Q: A valine on a short helical stretch juts into the site on our target, a YraN family protein from an unclassified Rhizobium. The binder is a nanobody, and each chain is numbered sequentially.

Target: MTAPSRDRRRAFFRGHVAEHIAAFYLIAKGYRIMAMRYKTRSGEIDIIARKKDLAVFIEVKARASIEDGLNAVTAETQERIRRASDIWISRRPHPVDLGMRYDVLVVRPWRWPAHFISYF

Starting nanobody: QVQLVESGGGLVQAGGSLRLSCAASGSIIEYSNTGWYRQAPGKQRELVATINVGGGTDYADSVKGRFTISRDNAKNTVYLQMNSLKPEDTAVYYCRHTEAVDDSARRYWGQGTQVTVSS

Predicted starting complex, target first:
């Protein structure tokens, strides 16, 4: 196997750049970014954003197509995000009064991000 | 429209148990944050227990170890199991439900269920 690792590094760099593009896109849509790459023992969330009393937990996928992006969001990833979001929400004042929404943002090169609200 | 119906209250002797239910319609419990509040006569309404979308729970210090919040997604219902009840647990218990709809959080109260613990 002599396939170059450049494709894997490009996917990684796209993922890293994609998170910043996703954050900018969310800000332009009126969201306030609360955290990026929020890590817990139970899981990690790419972006946590707020709009008034709505807390939004976003998985960012950098892919060549929307279908590939959405297919990459596995049940295991969804569960890890839910567990990490419980930790984050518990640190808010009055967490029961916040709505919790789980989104996917698919970022493609040279295209507007595709935002799938309440994906999971 | 969203409706929350509490049930399971009543009169019970100290040391006894009750299980409160909060059944939701027009909203999905699995995707919402739910809490139980209580209000005793002459006191402010206070948070008793919460269960979040991810399943995490939390309790007021006064009820830890005695009360358990849980949910049954198939029945779209949140429960509060109350054990080792004390006269100071006497209050009207309210279900609080917060859902995400589009870009908004929407919040609802049930009408309440009376719990009376006699000494």
């Amino acid at each position: 196997m002599t396939a170059p690792s450049r494709d894997r590094r490009r996917a990684f760099f796209r993922g890293h750049v994609a998170e910043h593009i996703a954050a900018f896109y969310l800000i332009a849509k009126g969201y306030r970014i609360m955290a990026m790459r929020y890590k817990t023992r139970s899981g990690e969330i790419d972006i946590i954003a707020r709009k008034k009393d709505l807390a939004v937990f976003i998985e960012v996928k950098a892919r060549a197509s929307i279908e590939d992006g959405l297919n990459a969001v596995t049940a295991e990833t969804q569960e890890r995000i839910r567990r990490a979001s419980d930790i984050w929400i518990s640190r808010r004042p009055h967490p029961v009064d916040l709505g919790m929404r789980y989104d996917v943002l698919v970022v493609r090169p040279w295209r507007w991000p595709a935002h799938f609200i309440s994906y999971f | 429209q969203v409706q929350l119906v509490e049930s399971g209250g009543g009169l019970v002797q100290a040391g006894g148990s009750l299980r409160l239910s909060c059944a939701a319609s027009g909203s999905i419990i699995e995707y919402s944050n739910t809490g139980w509040y209580r209000q005793a006569p002459g006191k402010q309404r206070e948070l008793v227990a919460t269960i979040n979308v991810g399943g995490g729970t939390d309790y007021a210090d006064s009820v830890k170890g005695r009360f358990t919040i849980s949910r049954d997604n198939a029945k779209n219902t949140v429960y509060l199991q109350m054990n080792s009840l004390k006269p100071e647990d006497t209050a009207v218990y309210y279900c609080r439900h917060t859902e995400a709809v589009d870009d908004s959080a929407r919040r609802y109260w049930g009408q309440g269920t009376q719990v009376t613990v006699s000494s």

What are the comparisons based on?

A: The structures are computational predictions, and every outcome is judged from their interfaces, not measured. Edits are always to the binder.

Q: Is p.Arg107Glu, in CDR3, predicted to improve on the parent sequence?

A: No, it is a large step backward. Arg107 forms a salt bridge with target Asp53 and hydrogen-bonds to the backbone of target Asp97. The mutant has no reliable docked position, probably because these aspartates repel glutamate.

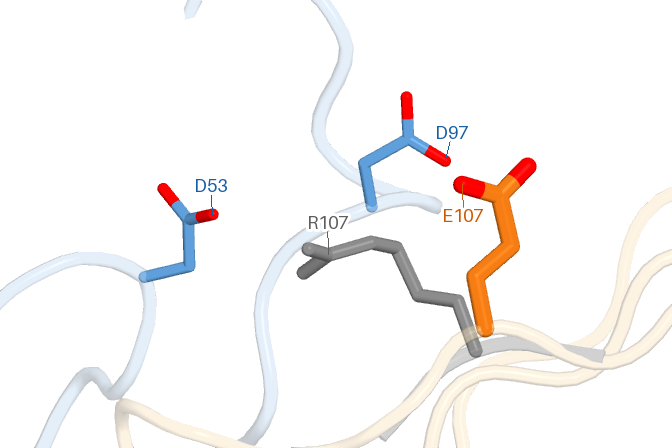
p.Arg107Glu overlaid on the parent pose near target Asp53 and Asp97, with the old side chain gray, the new one orange and target residues blue. Here and below, any dashes link polar atoms that lie close in one sampled model; the text follows the consensus of the predictions, so the two can differ.

Q: How do p.Gly55Val in CDR2 and p.Thr98Phe in CDR3 together change binding?

A: They are predicted to erode it severely. Gly55's backbone hydrogen-bonds to target Asp86, and Thr98 bonds to the backbone of target Val96. No convincing complex remains. Either larger side chain could crowd these close contacts.

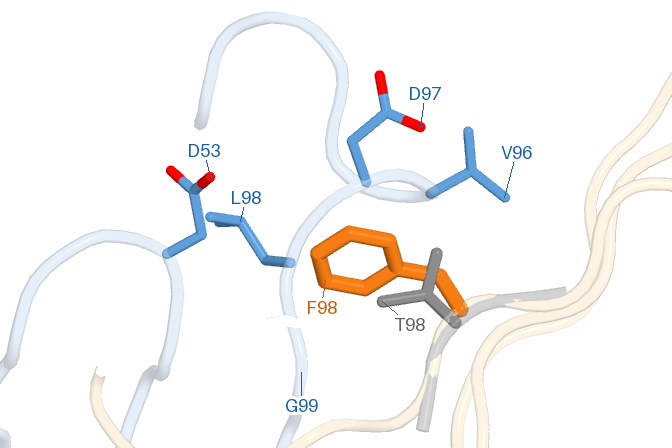
p.Thr98Phe on the parent pose, near target Val96, Asp97 and Leu98.

Q: Does the CDR3 mutant p.Arg96Phe bind more or less avidly?

A: Far less avidly, by prediction. Arg96 makes a salt bridge with target Asp97, which phenylalanine cannot do. The docking becomes uncertain, suggesting that this charge pair matters.

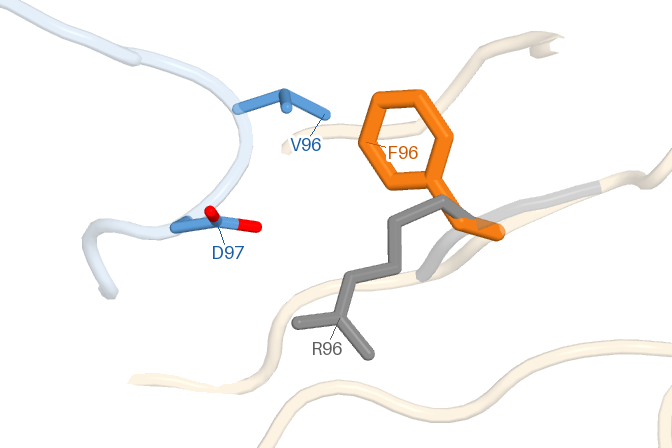
p.Arg96Phe on the parent pose, beside target Val96 and Asp97.

Q: What is expected of p.Asn33Thr in CDR1 with p.Asp58Ala in CDR2?

A: Likely improved binding, and this mutant becomes the parent sequence. Thr33 still rests against target Val96 but gives up asparagine's hydrogen bonds to the backbone of target Pro95 and Leu98. Position 58 has no lasting contact either way. Binder Asn52 and Val53 gain contacts with target Asp86, and Val53 with target Arg82. Neither edit can be credited alone.

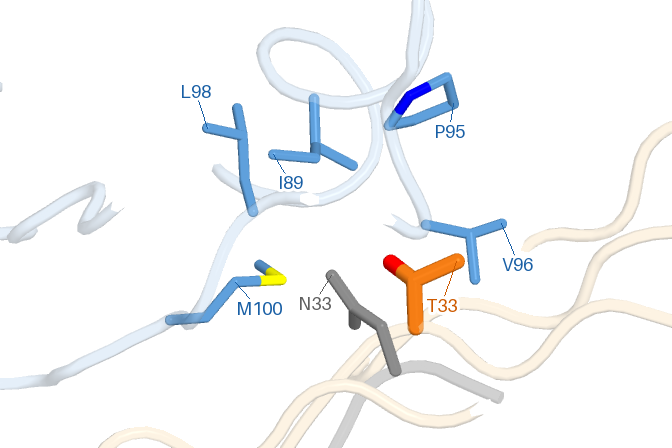
p.Asn33Thr with target Pro95, Val96, Leu98 and Met100.

Q: Does p.Gly35Met, in CDR1, weaken binding?

A: Yes, greatly, in the prediction. Gly35 only grazes target Val96, and with methionine no dependable pose emerges. There may be no room for a long side chain.

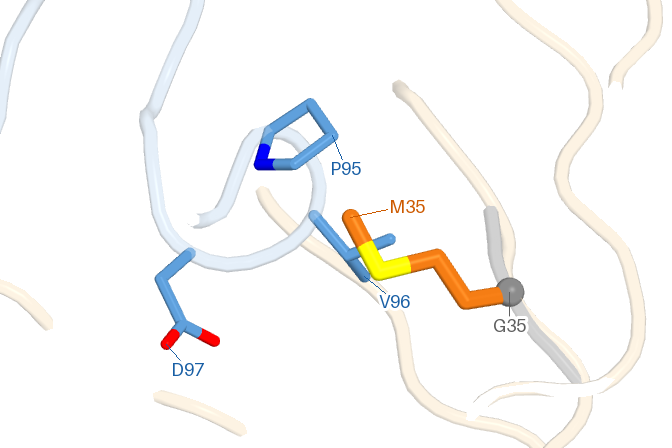
p.Gly35Met on the parent pose, near target Pro95, Val96 and Asp97.

Q: Is p.Asp103Trp, in CDR3, a predicted improvement?

A: No, a major setback. Binder Asp103 forms salt bridges with target Lys51 and Arg101 and a hydrogen bond with target Tyr31. The mutant finds no trustworthy placement, which could reflect the bulky ring, the lost charge or both.

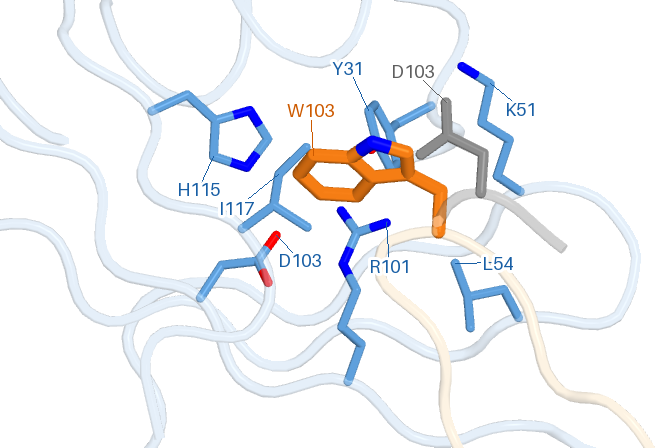
p.Asp103Trp on the parent pose, among target Tyr31, Lys51, Leu54 and Arg101.

Q: What does p.Thr34Leu, in CDR1, do to binding?

A: It erodes modelled binding sharply, leaving the pose in doubt. Thr34 hardly meets target Val96, so contacts do not explain this. Leucine may disturb the nanobody's own packing.

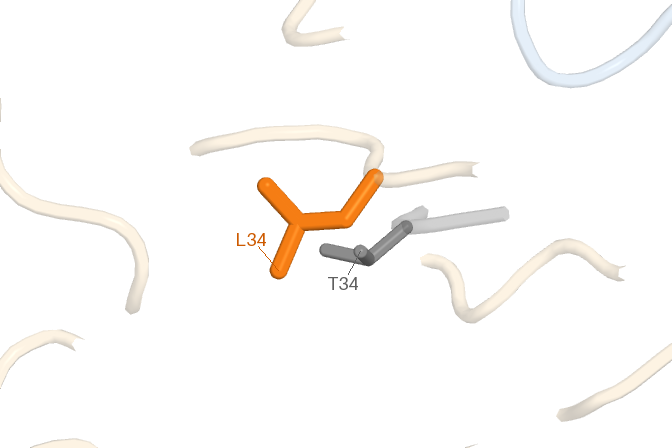
p.Thr34Leu, with no target residue close enough to draw.

Q: With p.Asn52Val and p.Gly54Ser in CDR2, is binding more or less avid?

A: Less avid, as modelled. Position 52 leaves target Asp86 and Ile89 for target Met100. Ser54 hydrogen-bonds to Asp86, but the backbone bonds to it from binder positions 53, 54 and 55 disappear. The loop seems to shift, and either edit could be responsible.

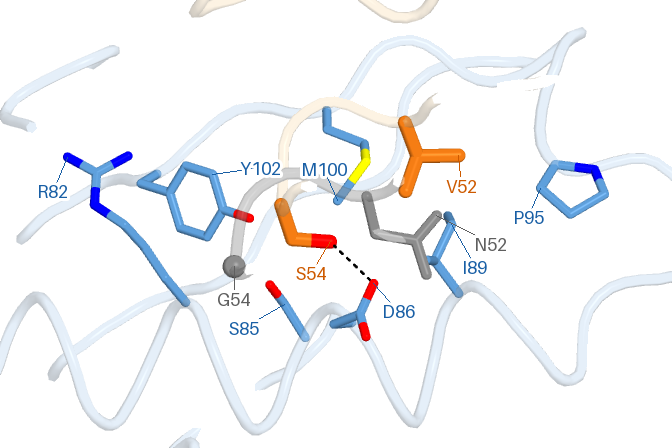
p.Asn52Val and p.Gly54Ser with target Asp86, Ile89 and Met100.

Q: What is the expected outcome of p.Gly35Lys?

A: Binding is likely much impaired. Where glycine brushes target Val96, lysine leaves no credible complex. Since methionine fares similarly, size is a likelier cause than charge.

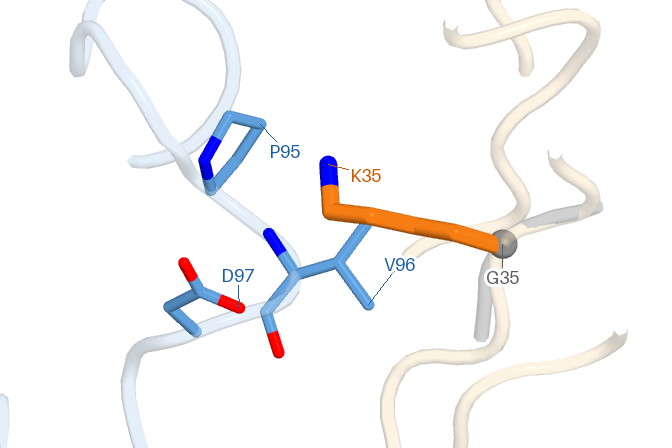
p.Gly35Lys on the parent pose, near target Pro95, Val96 and Asp97.

Q: Does p.Asn52Leu weaken binding?

A: No, it is predicted to strengthen it, and the edit joins the parent sequence. Like asparagine, leucine lies against target Asp86 and Ile89, but its nonpolar side chain probably suits isoleucine better, with a reach valine lacks. Binder Leu47 and Thr50 now meet target Val96, and Ala105 gains a backbone hydrogen bond to target Asp53, though Val53 loses its contacts with target Arg82 and Asp86.

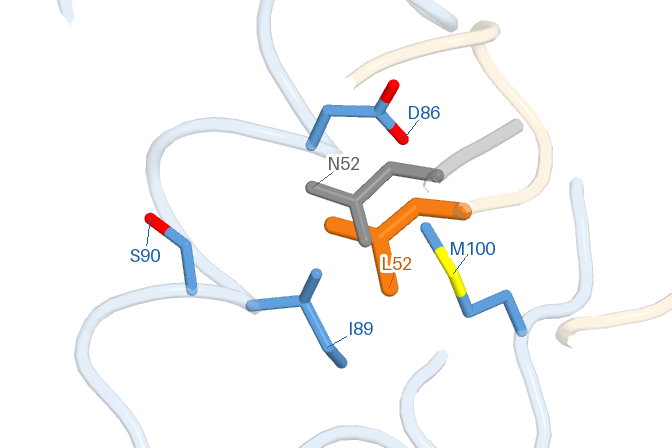
p.Asn52Leu with target Asp86, Ile89, Ser90 and Met100.

Q: Are p.Thr98Asp and p.Arg107Thr together predicted to be an improvement?

A: No, a long step backward, with no reliable pose. Threonine at 107 cannot keep the salt bridge to target Asp53, while Asp98 puts a negative charge where threonine touches target Asp97. Both plausibly suit this acidic patch poorly, but their effects are not separated.

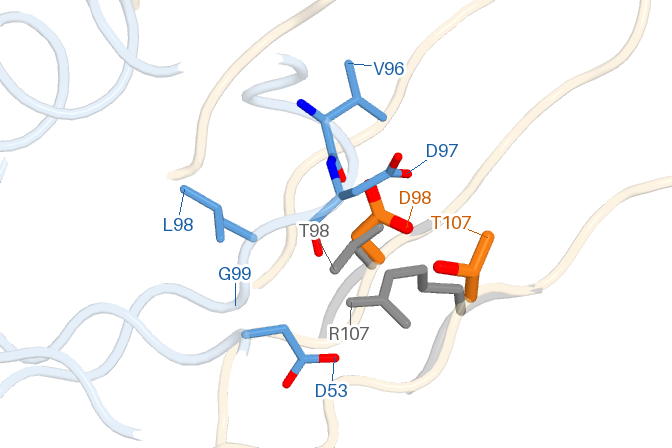
p.Thr98Asp and p.Arg107Thr on the parent pose, near target Asp53, Val96 and Asp97.

Q: How does p.Glu30Arg, in CDR1, change binding?

A: It leaves predicted binding about as is, so it is not kept. Glu30 has no consistent partner. Arginine gains a salt bridge with target Glu79 but approaches the positive target Arg82, and the effects may cancel.

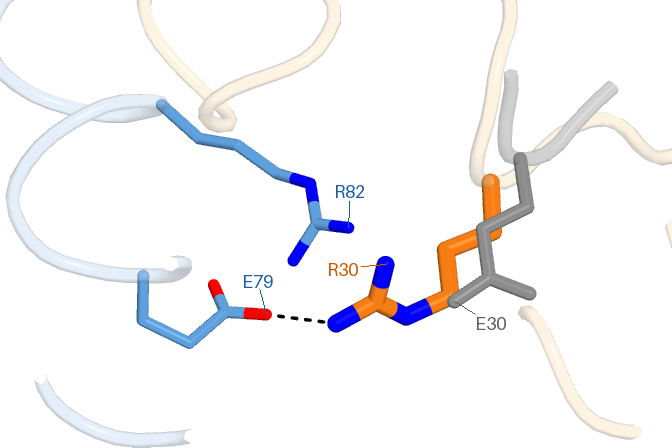
p.Glu30Arg with target Glu79 and Arg82.

Q: Is the CDR3 mutant p.Ala105Gly a more or less avid binder?

A: Much less avid, the prediction says. Glycine keeps the backbone hydrogen bond to target Asp53, but neither it nor binder Arg107 packs against that residue any longer. That is little change for so large a drop, so added loop flexibility may contribute.

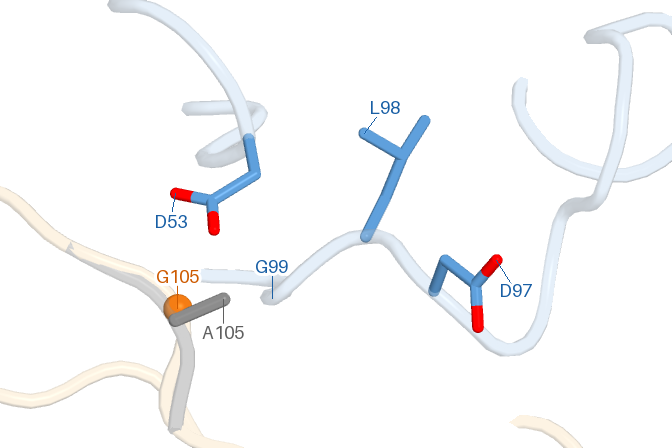
p.Ala105Gly with target Asp53, Asp97, Leu98 and Gly99.

Q: What should we expect from p.Tyr31Asn, in CDR1?

A: Likely comparable binding, and the parent sequence stays. Binder Tyr31 has no stable contact, and asparagine merely skims target Met100. Binder Leu47 and Arg107 lose packing against target Val96 and Asp53 respectively, at no apparent cost.

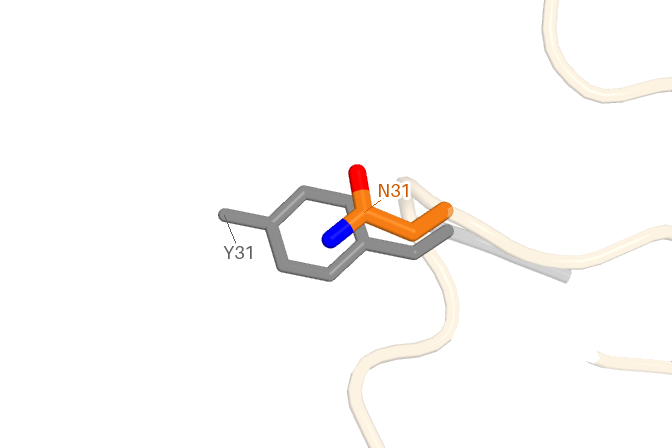
p.Tyr31Asn, with no target residue near enough to show.

Q: Does the reversion p.Thr33Asn weaken binding?

A: No, it strengthens computed binding and enters the parent sequence. Threonine only leans on target Val96. Asparagine's longer amide side chain also reaches target Met100 and restores the hydrogen bonds to the backbone of target Pro95 and Leu98, although binder Ala105 loses its bond to target Asp53. The earlier gain may therefore have come from Ala58, or Leu52 may change what position 33 prefers.

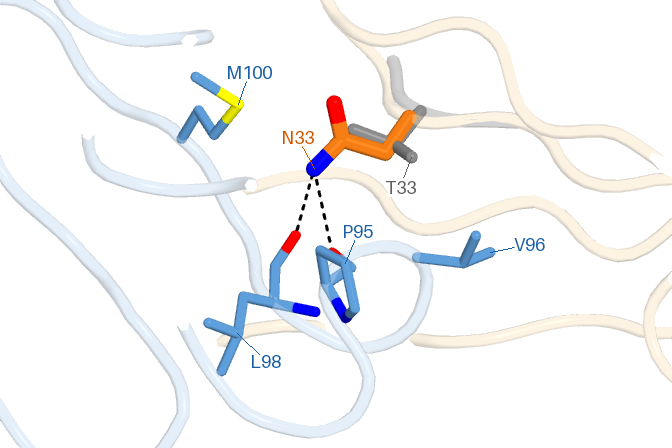
p.Thr33Asn with target Pro95, Val96, Leu98 and Met100.

Q: Is p.Gly56Tyr in CDR2 with p.Asp103Gly predicted to improve on the parent sequence?

A: No, it is roughly equal and is not carried forward. Tyr56 keeps the backbone hydrogen bond to target Asp86 and adds packing against it and target Ser90. Gly103 loses aspartate's bonds to target Tyr31, Lys51 and Arg101, and binder Asp102 also lets go of Arg101. Tyrosine may offset the loss, or those bonds may be dispensable and tryptophan's problem is mainly bulk.

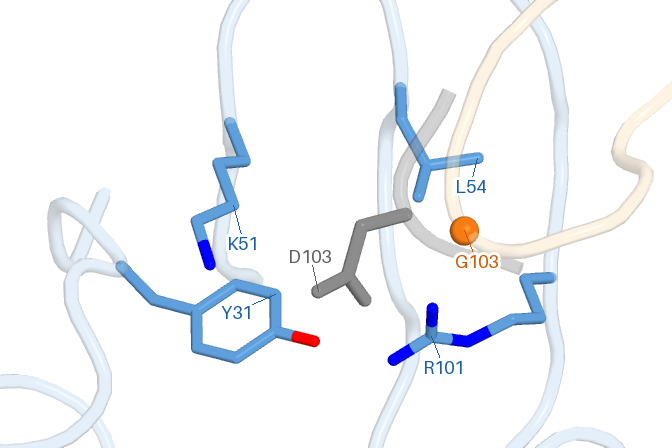
p.Asp103Gly with target Tyr31, Lys51, Leu54 and Arg101.

Q: Which design is best overall?

A: The one carrying p.Asn52Leu and p.Asp58Ala, with Asn33 restored. It is predicted to bind far better than the start, and its modelled interface is well defined.

Final nanobody: QVQLVESGGGLVQAGGSLRLSCAASGSIIEYSNTGWYRQAPGKQRELVATILVGGGTAYADSVKGRFTISRDNAKNTVYLQMNSLKPEDTAVYYCRHTEAVDDSARRYWGQGTQVTVSS

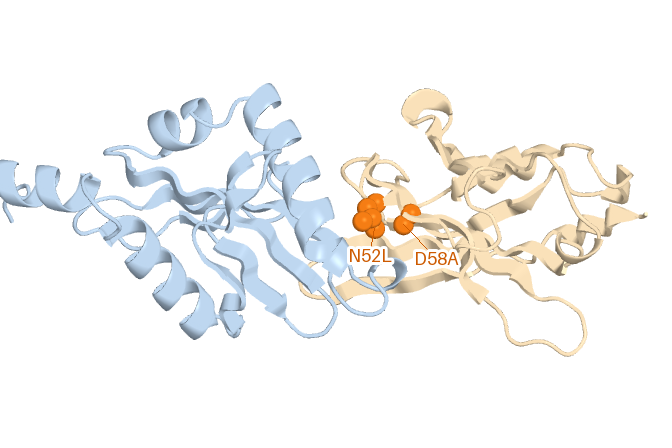
The final complex, with the target pale blue, the binder pale orange and side chains that differ from the start as orange spheres.

Q: What does this target want from a binder?

A: The predictions favor arginines at binder positions 96 and 107, facing target Asp97 and Asp53, with Thr98 and Ala105 alongside. Around target Val96, they favor Asn33 bonding to the target backbone, Thr34 left alone and glycine at 35. In CDR2, they favor leucine at 52 against target Ile89, and glycines at 54 and 55 offering their backbone to target Asp86, though those glycines are only edited in pairs with other positions. Ala58 stays, without a clear role. Binder Asp103 complements target Lys51 and Arg101, but glycine is tolerated there in company with Tyr56, and binder positions 30 and 31 look permissive.

They disfavor removing positive charge or adding negative charge near target Asp53 and Asp97, long side chains at binder position 35, tryptophan at 103 and glycine at 105.